Swapping nanobody residues against a Liolophura japonica universal stress protein

The surface this nanobody covers is made of two helical stretches and the loops that follow them, on a protein from Liolophura japonica annotated as "universal stress protein in QAH/OAS sulfhydrylase 3'region-like". All structures here are computed, and every reported gain, loss or tie is an estimate, with nothing measured.

Target sequence, possibly a single domain: MAGQPTSGRTILVAIDGSQNSDNAFTWVLGNIFREGDNVVCVHSAEYKISSGFSDAVAISNMMKEEQERVGNLIAKYAQALKQNGVKGKSIKMEGMKAGEAIVQAAKDESAQIIVTGTRGLGTIRRTIIGSVSDYVVHHATCPVIIYRE

Starting nanobody: QVQLQESGGGLVMTGGSLRLSCAVSGRILSILMTAWFRQAPGKEREFVSGMFWRTEDTYSADSVKDRFTISRDKTKNTVYLQMNSLKPEDTAVYYCAAQEVSVKPSSVGPEEFKYWGQGTQVTVSS

A model of the two together, with the target as the first chain:
């Protein structure tokens, strides 16, 4: 057998349930990933309640629906990692803004690469980087890839 | 893009054996699964056997699982289908196919496979 393989890197991929983040994930697997790499998918969960609700039951139902959405997203990516034979995990970060969550997750997981999209709410047409990606670029301590379709 | 080229088809007697090869090239990292399909005249293309590229886990259709074995040579990027105990009903064009990495759950329907080879004829005579 050849000598010891190169230790794998940890690649952190930001996910939000949009097609852009799905495409970023598959792009990483097909273009960046090396055998032995560890892929951590991270979602920043921000549980917002509409200001128009004053009924405790309605508020409780909205929170439950959002928790289910986030849970399903985390599970989707955990299964995608397993199906693709990729070591890693899918995690959620709570209690902070998305850019901060991504940077903190990268630190927690000792990521060597962060992959994030141009934020998927509205279209970024040419050169404008969304606020989340802008924050990550300015605060990350490792290389950042901003995935644009 | 992924390119697939089959070889190894031919005429064989009932009870005989044949090994098909599929040379895989191009964007290999993009592959989730390679598989063999077959299509007999007048019938739909059907799944025969598949292998996940990274884990090498395999699945085979019930009709062939005791007789056909899918395998791979990593050094040549070649996928094989070893076909033993061949029967006339195995006569078909055999296709090599590949599906890409995906966030969606995988399945073995032909619609899930983006890349296809040209096919190789296997004829099993009595």

Numbering runs sequentially along each chain, without an antibody scheme. One side of the target patch spans Asp22 to Phe33, and the other Lys76 to Val86. Swaps are always in the binder, and each variant is compared with the parent sequence, meaning the best design up to that point.

1. Phe52 to Tyr and Ser102 to Thr. Phe52 in CDR2 grazes target Gln83, and Ser102 in CDR3 makes a backbone hydrogen bond to target Asn84. The double substitution enhances predicted affinity and becomes the parent sequence. Tyr52 still only grazes Gln83, while Thr102 has backbone bonds to both Gln83 and Asn84. Threonine's branched side chain may favor an extended backbone, though either swap could be responsible.

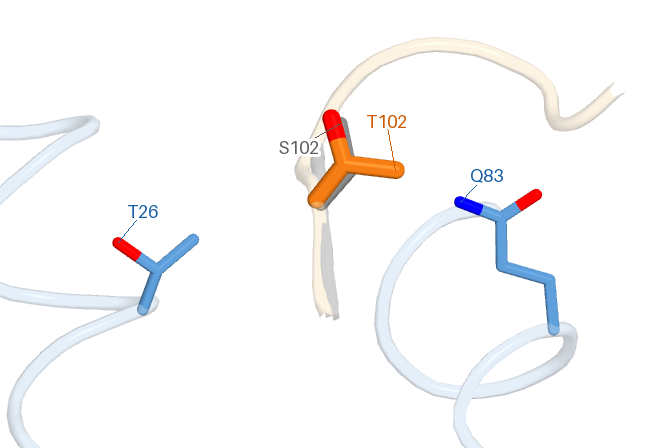
Ser102 to Thr near target Thr26 and Gln83, with the old side chain gray, the new one orange and target residues blue. These views use one predicted model apiece and draw its polar contacts as dashes; the text follows the consensus of the predictions, so the two can differ.

2. Val101 to Asn and Val103 to Tyr, both in CDR3. Val101 rests on target Thr26, Leu29 and Asn84, and Val103 on target Asp22, Phe25, Lys76 and Tyr77. It seems from the model that this variant binds far less strongly than the parent sequence. No reliable placement emerges, so its contacts are unknown. A polar amide and a bulky ring may be poor substitutes for compact hydrophobic groups.

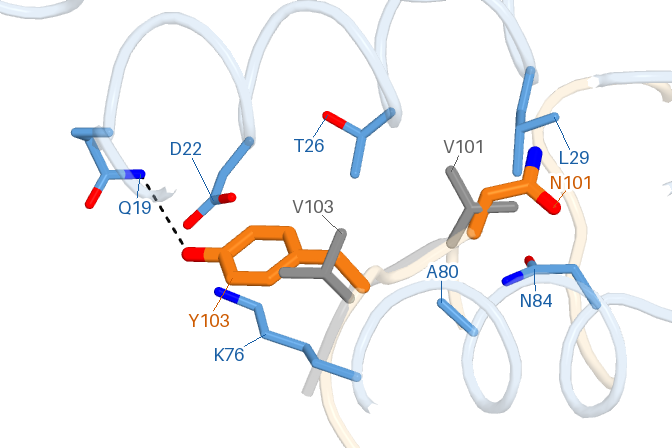
Val103 to Tyr and Val101 to Asn among target Asp22, Thr26, Leu29, Lys76 and Asn84.

3. Gly109 to Ser and Lys114 to Ala. Neither CDR3 residue touches the target consistently. In this variant, the predicted bond with the target is stronger than in the parent sequence, and both swaps stay. The new residues make no lasting contact either, so the interface doesn't explain the gain. An effect on loop shape is possible.

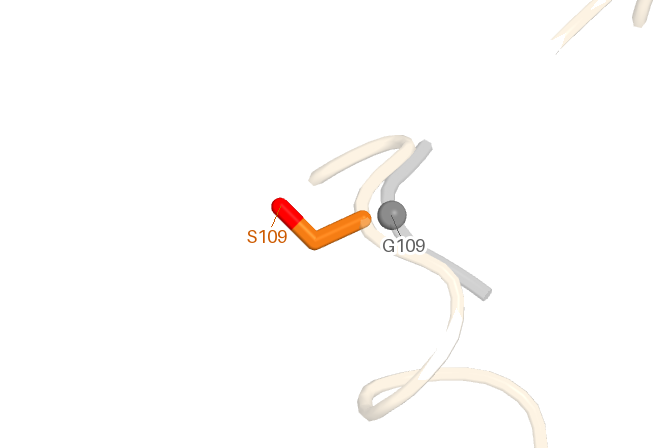
Gly109 to Ser, with no target residue near enough to draw.

4. Val101 to Met and Thr102 to Ser. Val101 lies against target Thr26, Leu29 and Asn84, and Thr102 has a backbone bond to Asn84. Set against the parent sequence, this variant's computed binding is judged worse. Met101 keeps Thr26 and Leu29 but loses Asn84, Ser102 retains only glancing contacts, and binder Arg54 comes off target Gly85. The lost backbone bond is a plausible cost.

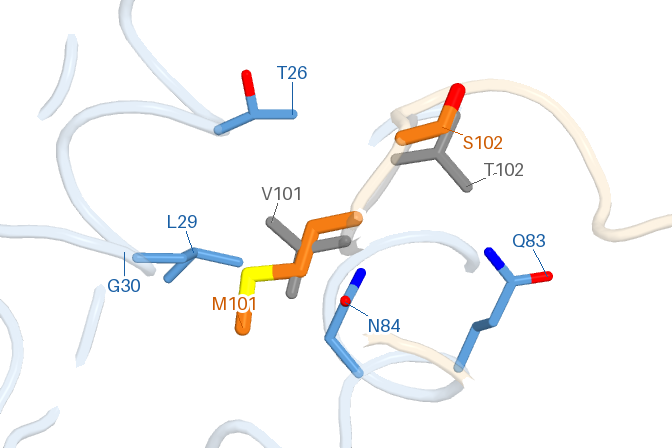
Val101 to Met and Thr102 to Ser near target Thr26, Leu29, Gln83 and Asn84.

5. Tyr52 to Phe and Thr102 to Ser restore the starting residues. Tyr52 brushes target Gln83, and Thr102 bonds through the backbone to target Asn84. Predicted call: reduces binding. Phe52 still brushes Gln83, and Ser102 has backbone bonds to both Gln83 and Asn84, so the contacts don't account for the drop. The result supports keeping Tyr52 and Thr102 without saying which matters more.

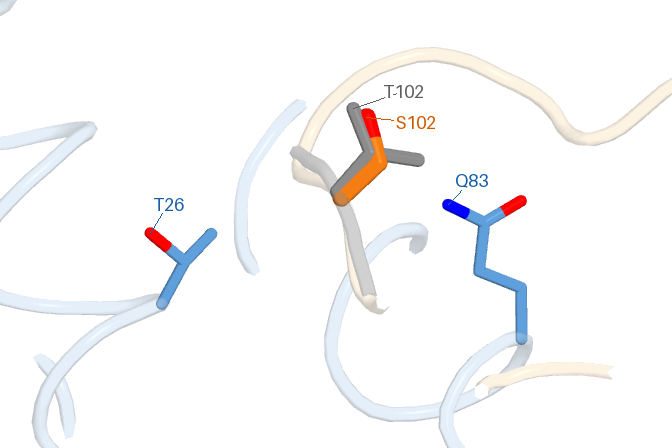
Thr102 to Ser beside target Thr26 and Gln83.

6. Arg54 to Phe and Thr102 to Asp. Arg54 in CDR2 lies on target Phe33 and Gly85 and hydrogen bonds to the backbone of target Leu29, while Thr102 has its backbone bond to target Asn84. These substitutions sharply reduce predicted affinity. The model cannot place the binder with confidence. Phenylalanine lacks arginine's hydrogen bond donors, and aspartate puts a charge between two packed valines, so either could hurt.

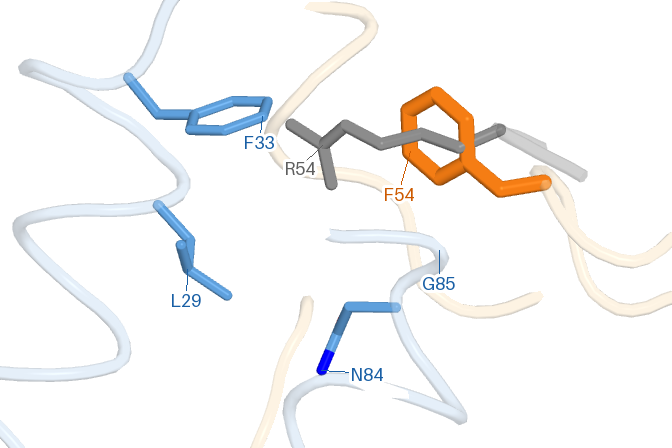
Arg54 to Phe by target Leu29, Phe33, Asn84 and Gly85.

7. Leu32 to Gly and Pro105 to Ile. Leu32 in CDR1 sits against target Gln83 and Asn84, and Pro105 in CDR3 just reaches Gln83. This variant seems, by computation, to bind much less strongly than the parent sequence. Its position on the target is uncertain. Glycine removes a packing side chain, and losing proline may loosen CDR3.

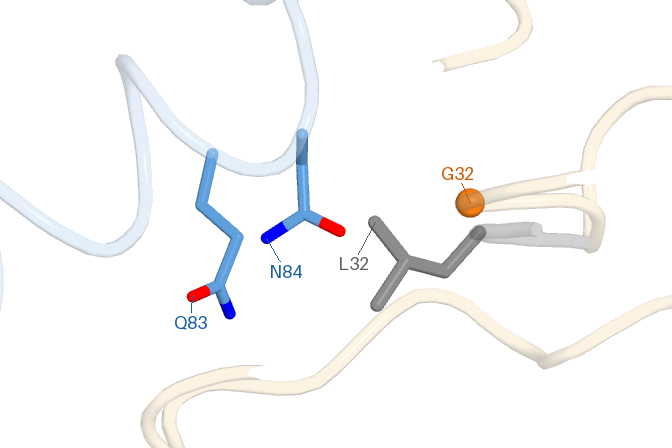
Leu32 to Gly beside target Gln83 and Asn84.

8. Leu29 to Ser, Thr34 to Val, Ser106 to Ala and Val108 to Thr. Binder Leu29 in CDR1 rests on target Gly30, Ser106 has a backbone bond to target Gln83, and the other two make no regular contact. The modelled bond with the target is stronger here, making this the parent sequence. Ser29 stays on Gly30 and adds a hydrogen bond to its backbone, and Ala106 keeps the Gln83 bond. Val34 and Thr108 remain clear of the target. Binder Tyr52 now leans on Gln83, while binder Arg54 gains packing on target Asn84 and a salt bridge to target Glu35. A small polar residue may suit the exposed backbone at Gly30, but the four swaps share the credit.

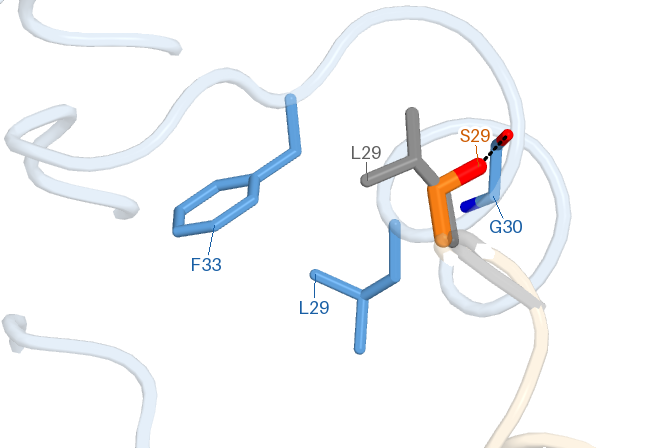
Binder Leu29 to Ser near target Leu29, Gly30 and Phe33.

9. Leu32 to Ile and Thr55 to Asp. Leu32 covers target Gln83 and Asn84, and Thr55 in CDR2 skims target Lys82 and Gly85. Compared with the parent sequence, predicted binding is judged far worse. Both new residues keep those contacts, while binder Arg54 trades Asn84 packing for a bond to the backbone of target Leu29. That hardly explains so large a drop, though isoleucine's different branching or the added charge might.

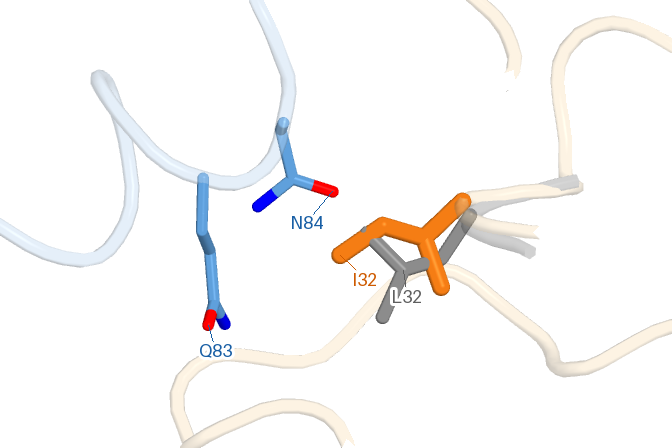
Leu32 to Ile against target Gln83 and Asn84.

10. Ser30 to Asn and Val101 to Leu. Ser30 in CDR1 grazes target Gly30, and Val101 contacts target Thr26, Leu29 and Asn84. Predicted call: about the same binding, so the parent sequence stands. Asn30 makes no lasting contact, Leu101 loses Asn84, and binder Tyr52 eases off target Gln83. Meanwhile binder Thr102 gains a backbone bond to Gln83 and binder Val103 reaches target Ala80. These changes may cancel out.

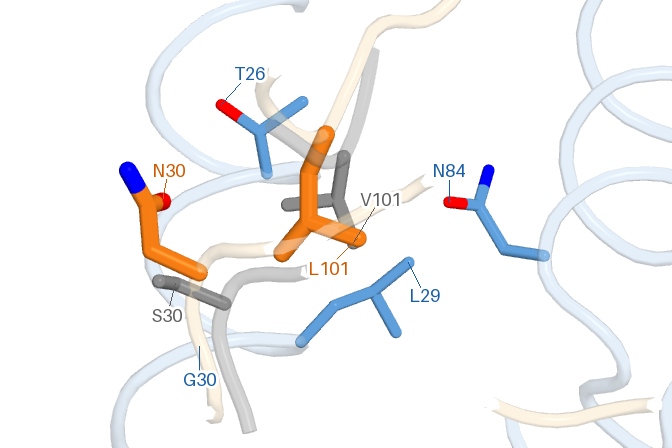
Val101 to Leu and Ser30 to Asn near target Thr26, Leu29, Gly30 and Asn84.

11. Ser29 to Asp, Leu32 to Gly, Tyr52 to Val and Arg54 to Phe. On the target, Ser29 bonds to Gly30, Leu32 covers Gln83 and Asn84, and Tyr52 leans on Gln83. Arg54 lies across target Phe33, Asn84 and Gly85 and pairs with Glu35. Together the substitutions greatly reduce predicted affinity. No trustworthy complex results, probably because so much packing and a salt bridge are removed at once.

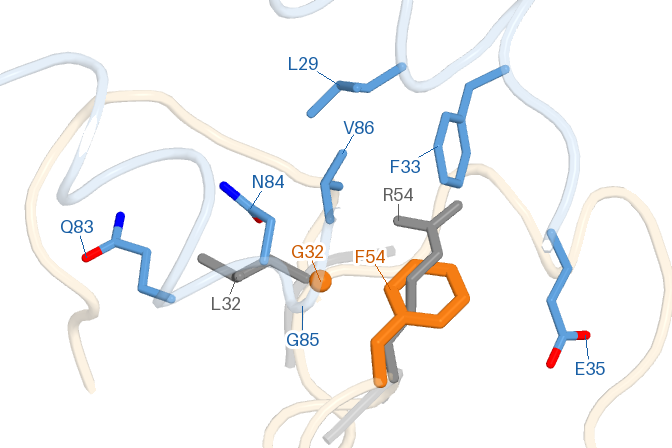
Arg54 to Phe and Leu32 to Gly near target Phe33, Glu35, Gln83, Asn84 and Gly85.

12. Ser29 to Arg and Val103 to Leu. Ser29 bonds to the backbone of target Gly30, and Val103 nestles among target Asp22, Phe25, Lys76 and Tyr77. In the model, this variant seems to bind less strongly than the parent sequence. Leu103 keeps those neighbors and adds target Ala80. Arg29 still touches Gly30 and bonds to the backbone of target Asn31, but comes close to target Arg34. Charge repulsion may contribute, as may the loss of binder Tyr52's packing and binder Arg54's salt bridge.

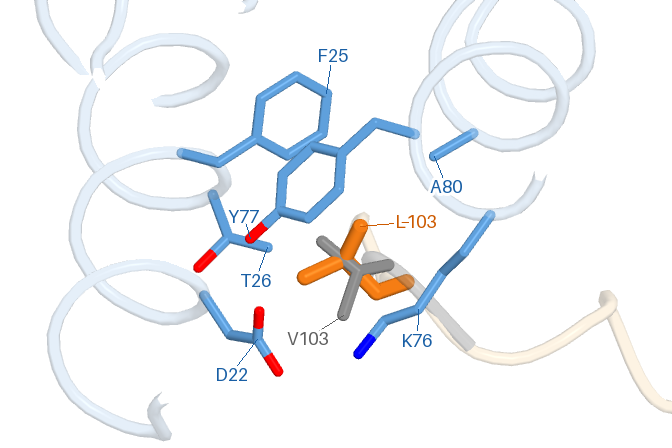
Val103 to Leu among target Asp22, Phe25, Lys76, Tyr77 and Ala80.

13. Tyr52 to Asn and Ala106 to Ser. Tyr52 rests on target Gln83, and Ala106 makes a backbone bond to it. The predicted bond with the target is weaker than in the parent sequence. Ser106 keeps its bond, Asn52 bonds to the Gln83 backbone, and binder Arg54, Thr102 and Val103 each pick up a contact. However, binder Leu32 leaves Gln83, and Arg54 loses target Glu35 and Asn84. The new contacts apparently don't repay those losses.

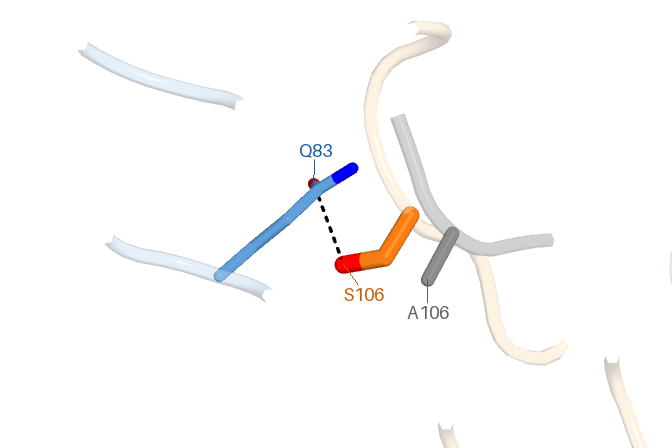
Ala106 to Ser next to target Gln83.

14. Leu32 to Ser, Tyr52 to Phe, Arg54 to Leu and Val101 to Ile. On the target, Leu32 and Tyr52 meet Gln83, and Leu32, Arg54 and Val101 meet Asn84. Arg54 also reaches target Phe33, Glu35 and Gly85, and Val101 target Thr26 and Leu29. Computed binding is judged much worse than the parent sequence's. Ser32 makes only slight contact, Phe52 shifts to Asn84 and Gly85, Leu54 keeps just Phe33, and Ile101 loses Asn84. Binder Thr55 and Lys74 find Gly85 and Glu35 respectively, but binder Arg27 and Ser29 lose their hydrogen bonds. The binder seems to settle into a poorer fit.

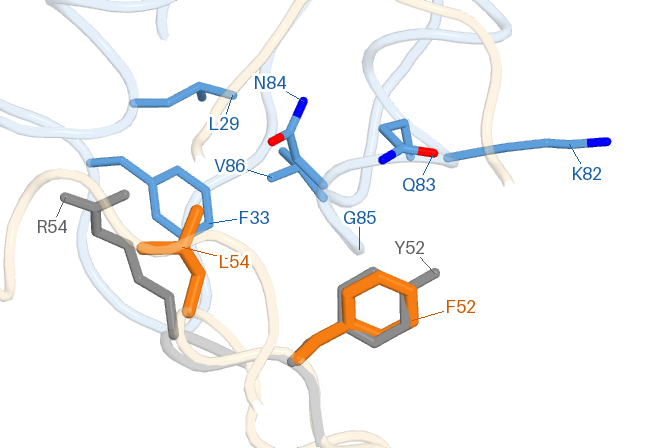
Arg54 to Leu and Tyr52 to Phe near target Phe33, Gln83, Asn84 and Gly85, with the old binder laid onto the new pose.

15. Leu32 to Pro, Val101 to Leu, Val103 to Ile and Ala106 to Val. On the target, Leu32 covers Gln83 and Asn84, Val101 meets Thr26, Leu29 and Asn84, Val103 sits by Phe25 and Tyr77, and Ala106 bonds to Gln83. Predicted call: greatly reduces binding. Ile103 adds target Ala80 and Val106 adds packing on Gln83, but Pro32 only grazes Asn84, Leu101 keeps just Leu29, and binder Arg54 leaves Asn84. Since Leu101 was tolerated in variant 10, Pro32 is a likelier suspect.

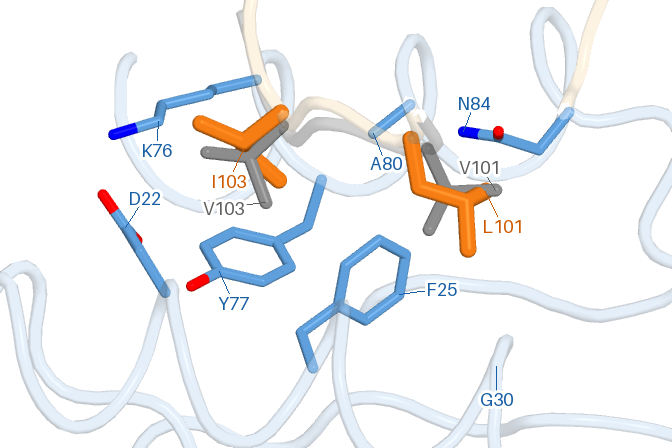
Val103 to Ile and Val101 to Leu near target Asp22, Phe25, Tyr77, Ala80 and Asn84.

16. Leu32 to Asn and Lys104 to Tyr. Leu32 lies on target Gln83 and Asn84, and Lys104 in CDR3 has a backbone bond to Gln83. The pair reduces predicted affinity severely. The model finds no dependable binding position. Tyrosine could in principle keep a backbone bond, so suspicion again falls on losing Leu32, although the ring may also interfere.

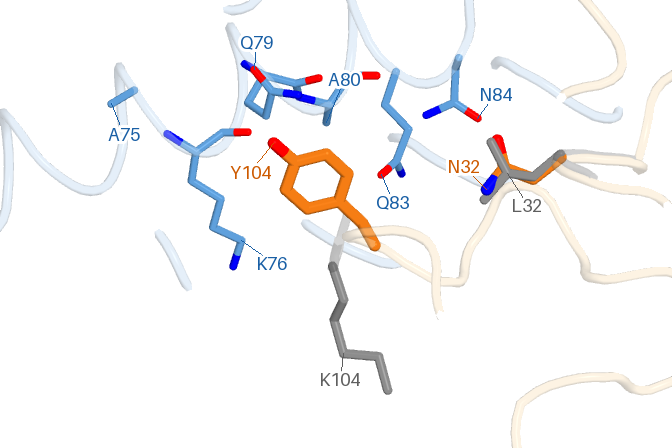
Lys104 to Tyr and Leu32 to Asn near target Lys76, Gln79, Gln83 and Asn84, with the variant laid onto the earlier design's pose.

17. Arg27 to Asn and Ser29 to Asn, both in CDR1. Arg27 hydrogen bonds to target Asn31, and Ser29 to the backbone of target Gly30. This variant seems, in the prediction, to bind more strongly, and it becomes the parent sequence. Asn27 takes over the bond to Gly30 while Asn29 rests against that residue. Short neutral amides may suit this edge, near the target's positive Arg34. The gain comes even though binder Arg54 loses its salt bridge to target Glu35.

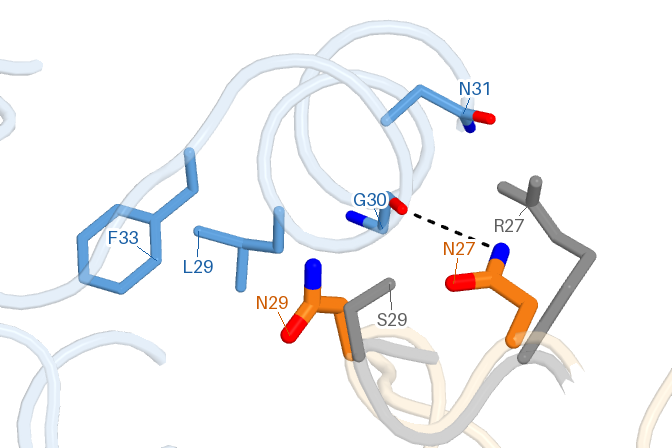
Ser29 to Asn and Arg27 to Asn near target Leu29, Gly30, Asn31 and Phe33.

18. Asn29 to Tyr and Val103 to Asn. Asn29 rests on target Gly30, and Val103 on target Asp22, Phe25, Lys76 and Tyr77. The modelled bond with the target is far weaker than in the parent sequence. Tyr29 only skims target Leu29, Gly30 and Phe33. Asn103 keeps its neighbors and adds hydrogen bonds to Asp22 and Tyr77, which may not repay the cost of stripping water from an amide. Either swap could drive the loss.

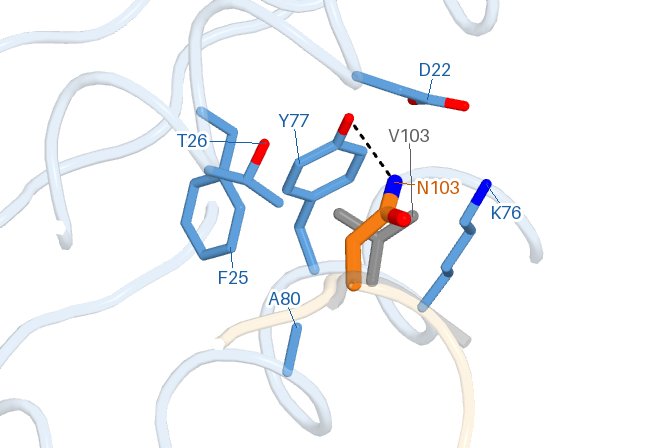
Val103 to Asn among target Asp22, Phe25, Lys76 and Tyr77.

The best design overall is variant 17, with a confidently modelled interface and far better predicted binding than the start. It carries Asn27, Asn29, Val34, Tyr52, Thr102, Ala106, Thr108, Ser109 and Ala114.

Final nanobody: QVQLQESGGGLVMTGGSLRLSCAVSGNINSILMVAWFRQAPGKEREFVSGMYWRTEDTYSADSVKDRFTISRDKTKNTVYLQMNSLKPEDTAVYYCAAQEVTVKPASTSPEEFAYWGQGTQVTVSS

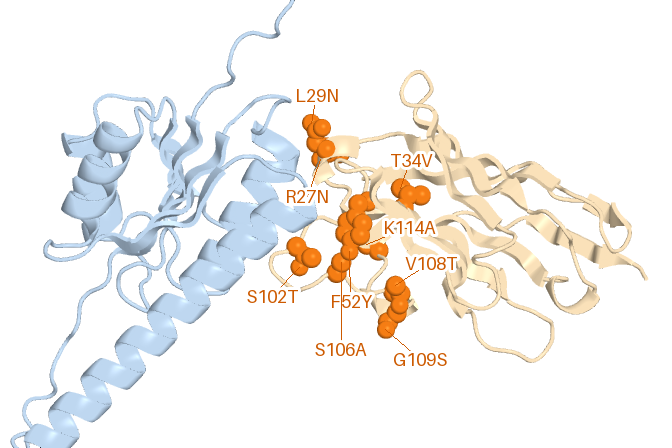
The whole final complex, target pale blue and binder pale orange, with side chains that differ from the start as orange spheres.

So what does this target want? No swap was tested alone, so these preferences are inferred. The predictions favor a CDR3 that makes backbone hydrogen bonds to target Gln83 and Asn84 from binder positions 102, 104 and 106, with Thr preferred at 102. They also favor compact hydrophobic side chains on the helices: binder Val101 on target Thr26 and Leu29, where Leu can be tolerated, and binder Val103 by target Phe25 and Tyr77.

Binder Leu32 on target Gln83 and Asn84, and binder Arg54 across target Phe33, Asn84 and Gly85, look most worth preserving. Every variant replacing either has far worse predicted binding, even with Ile at 32. The salt bridge to target Glu35 appears dispensable. Tyr is favored at binder position 52, and small, neutral polar residues at 27 and 29, facing target Gly30.

The predictions argue against charged or bulky residues at binder position 29, against replacing Val103, and against giving up close packing just to add hydrogen bonds.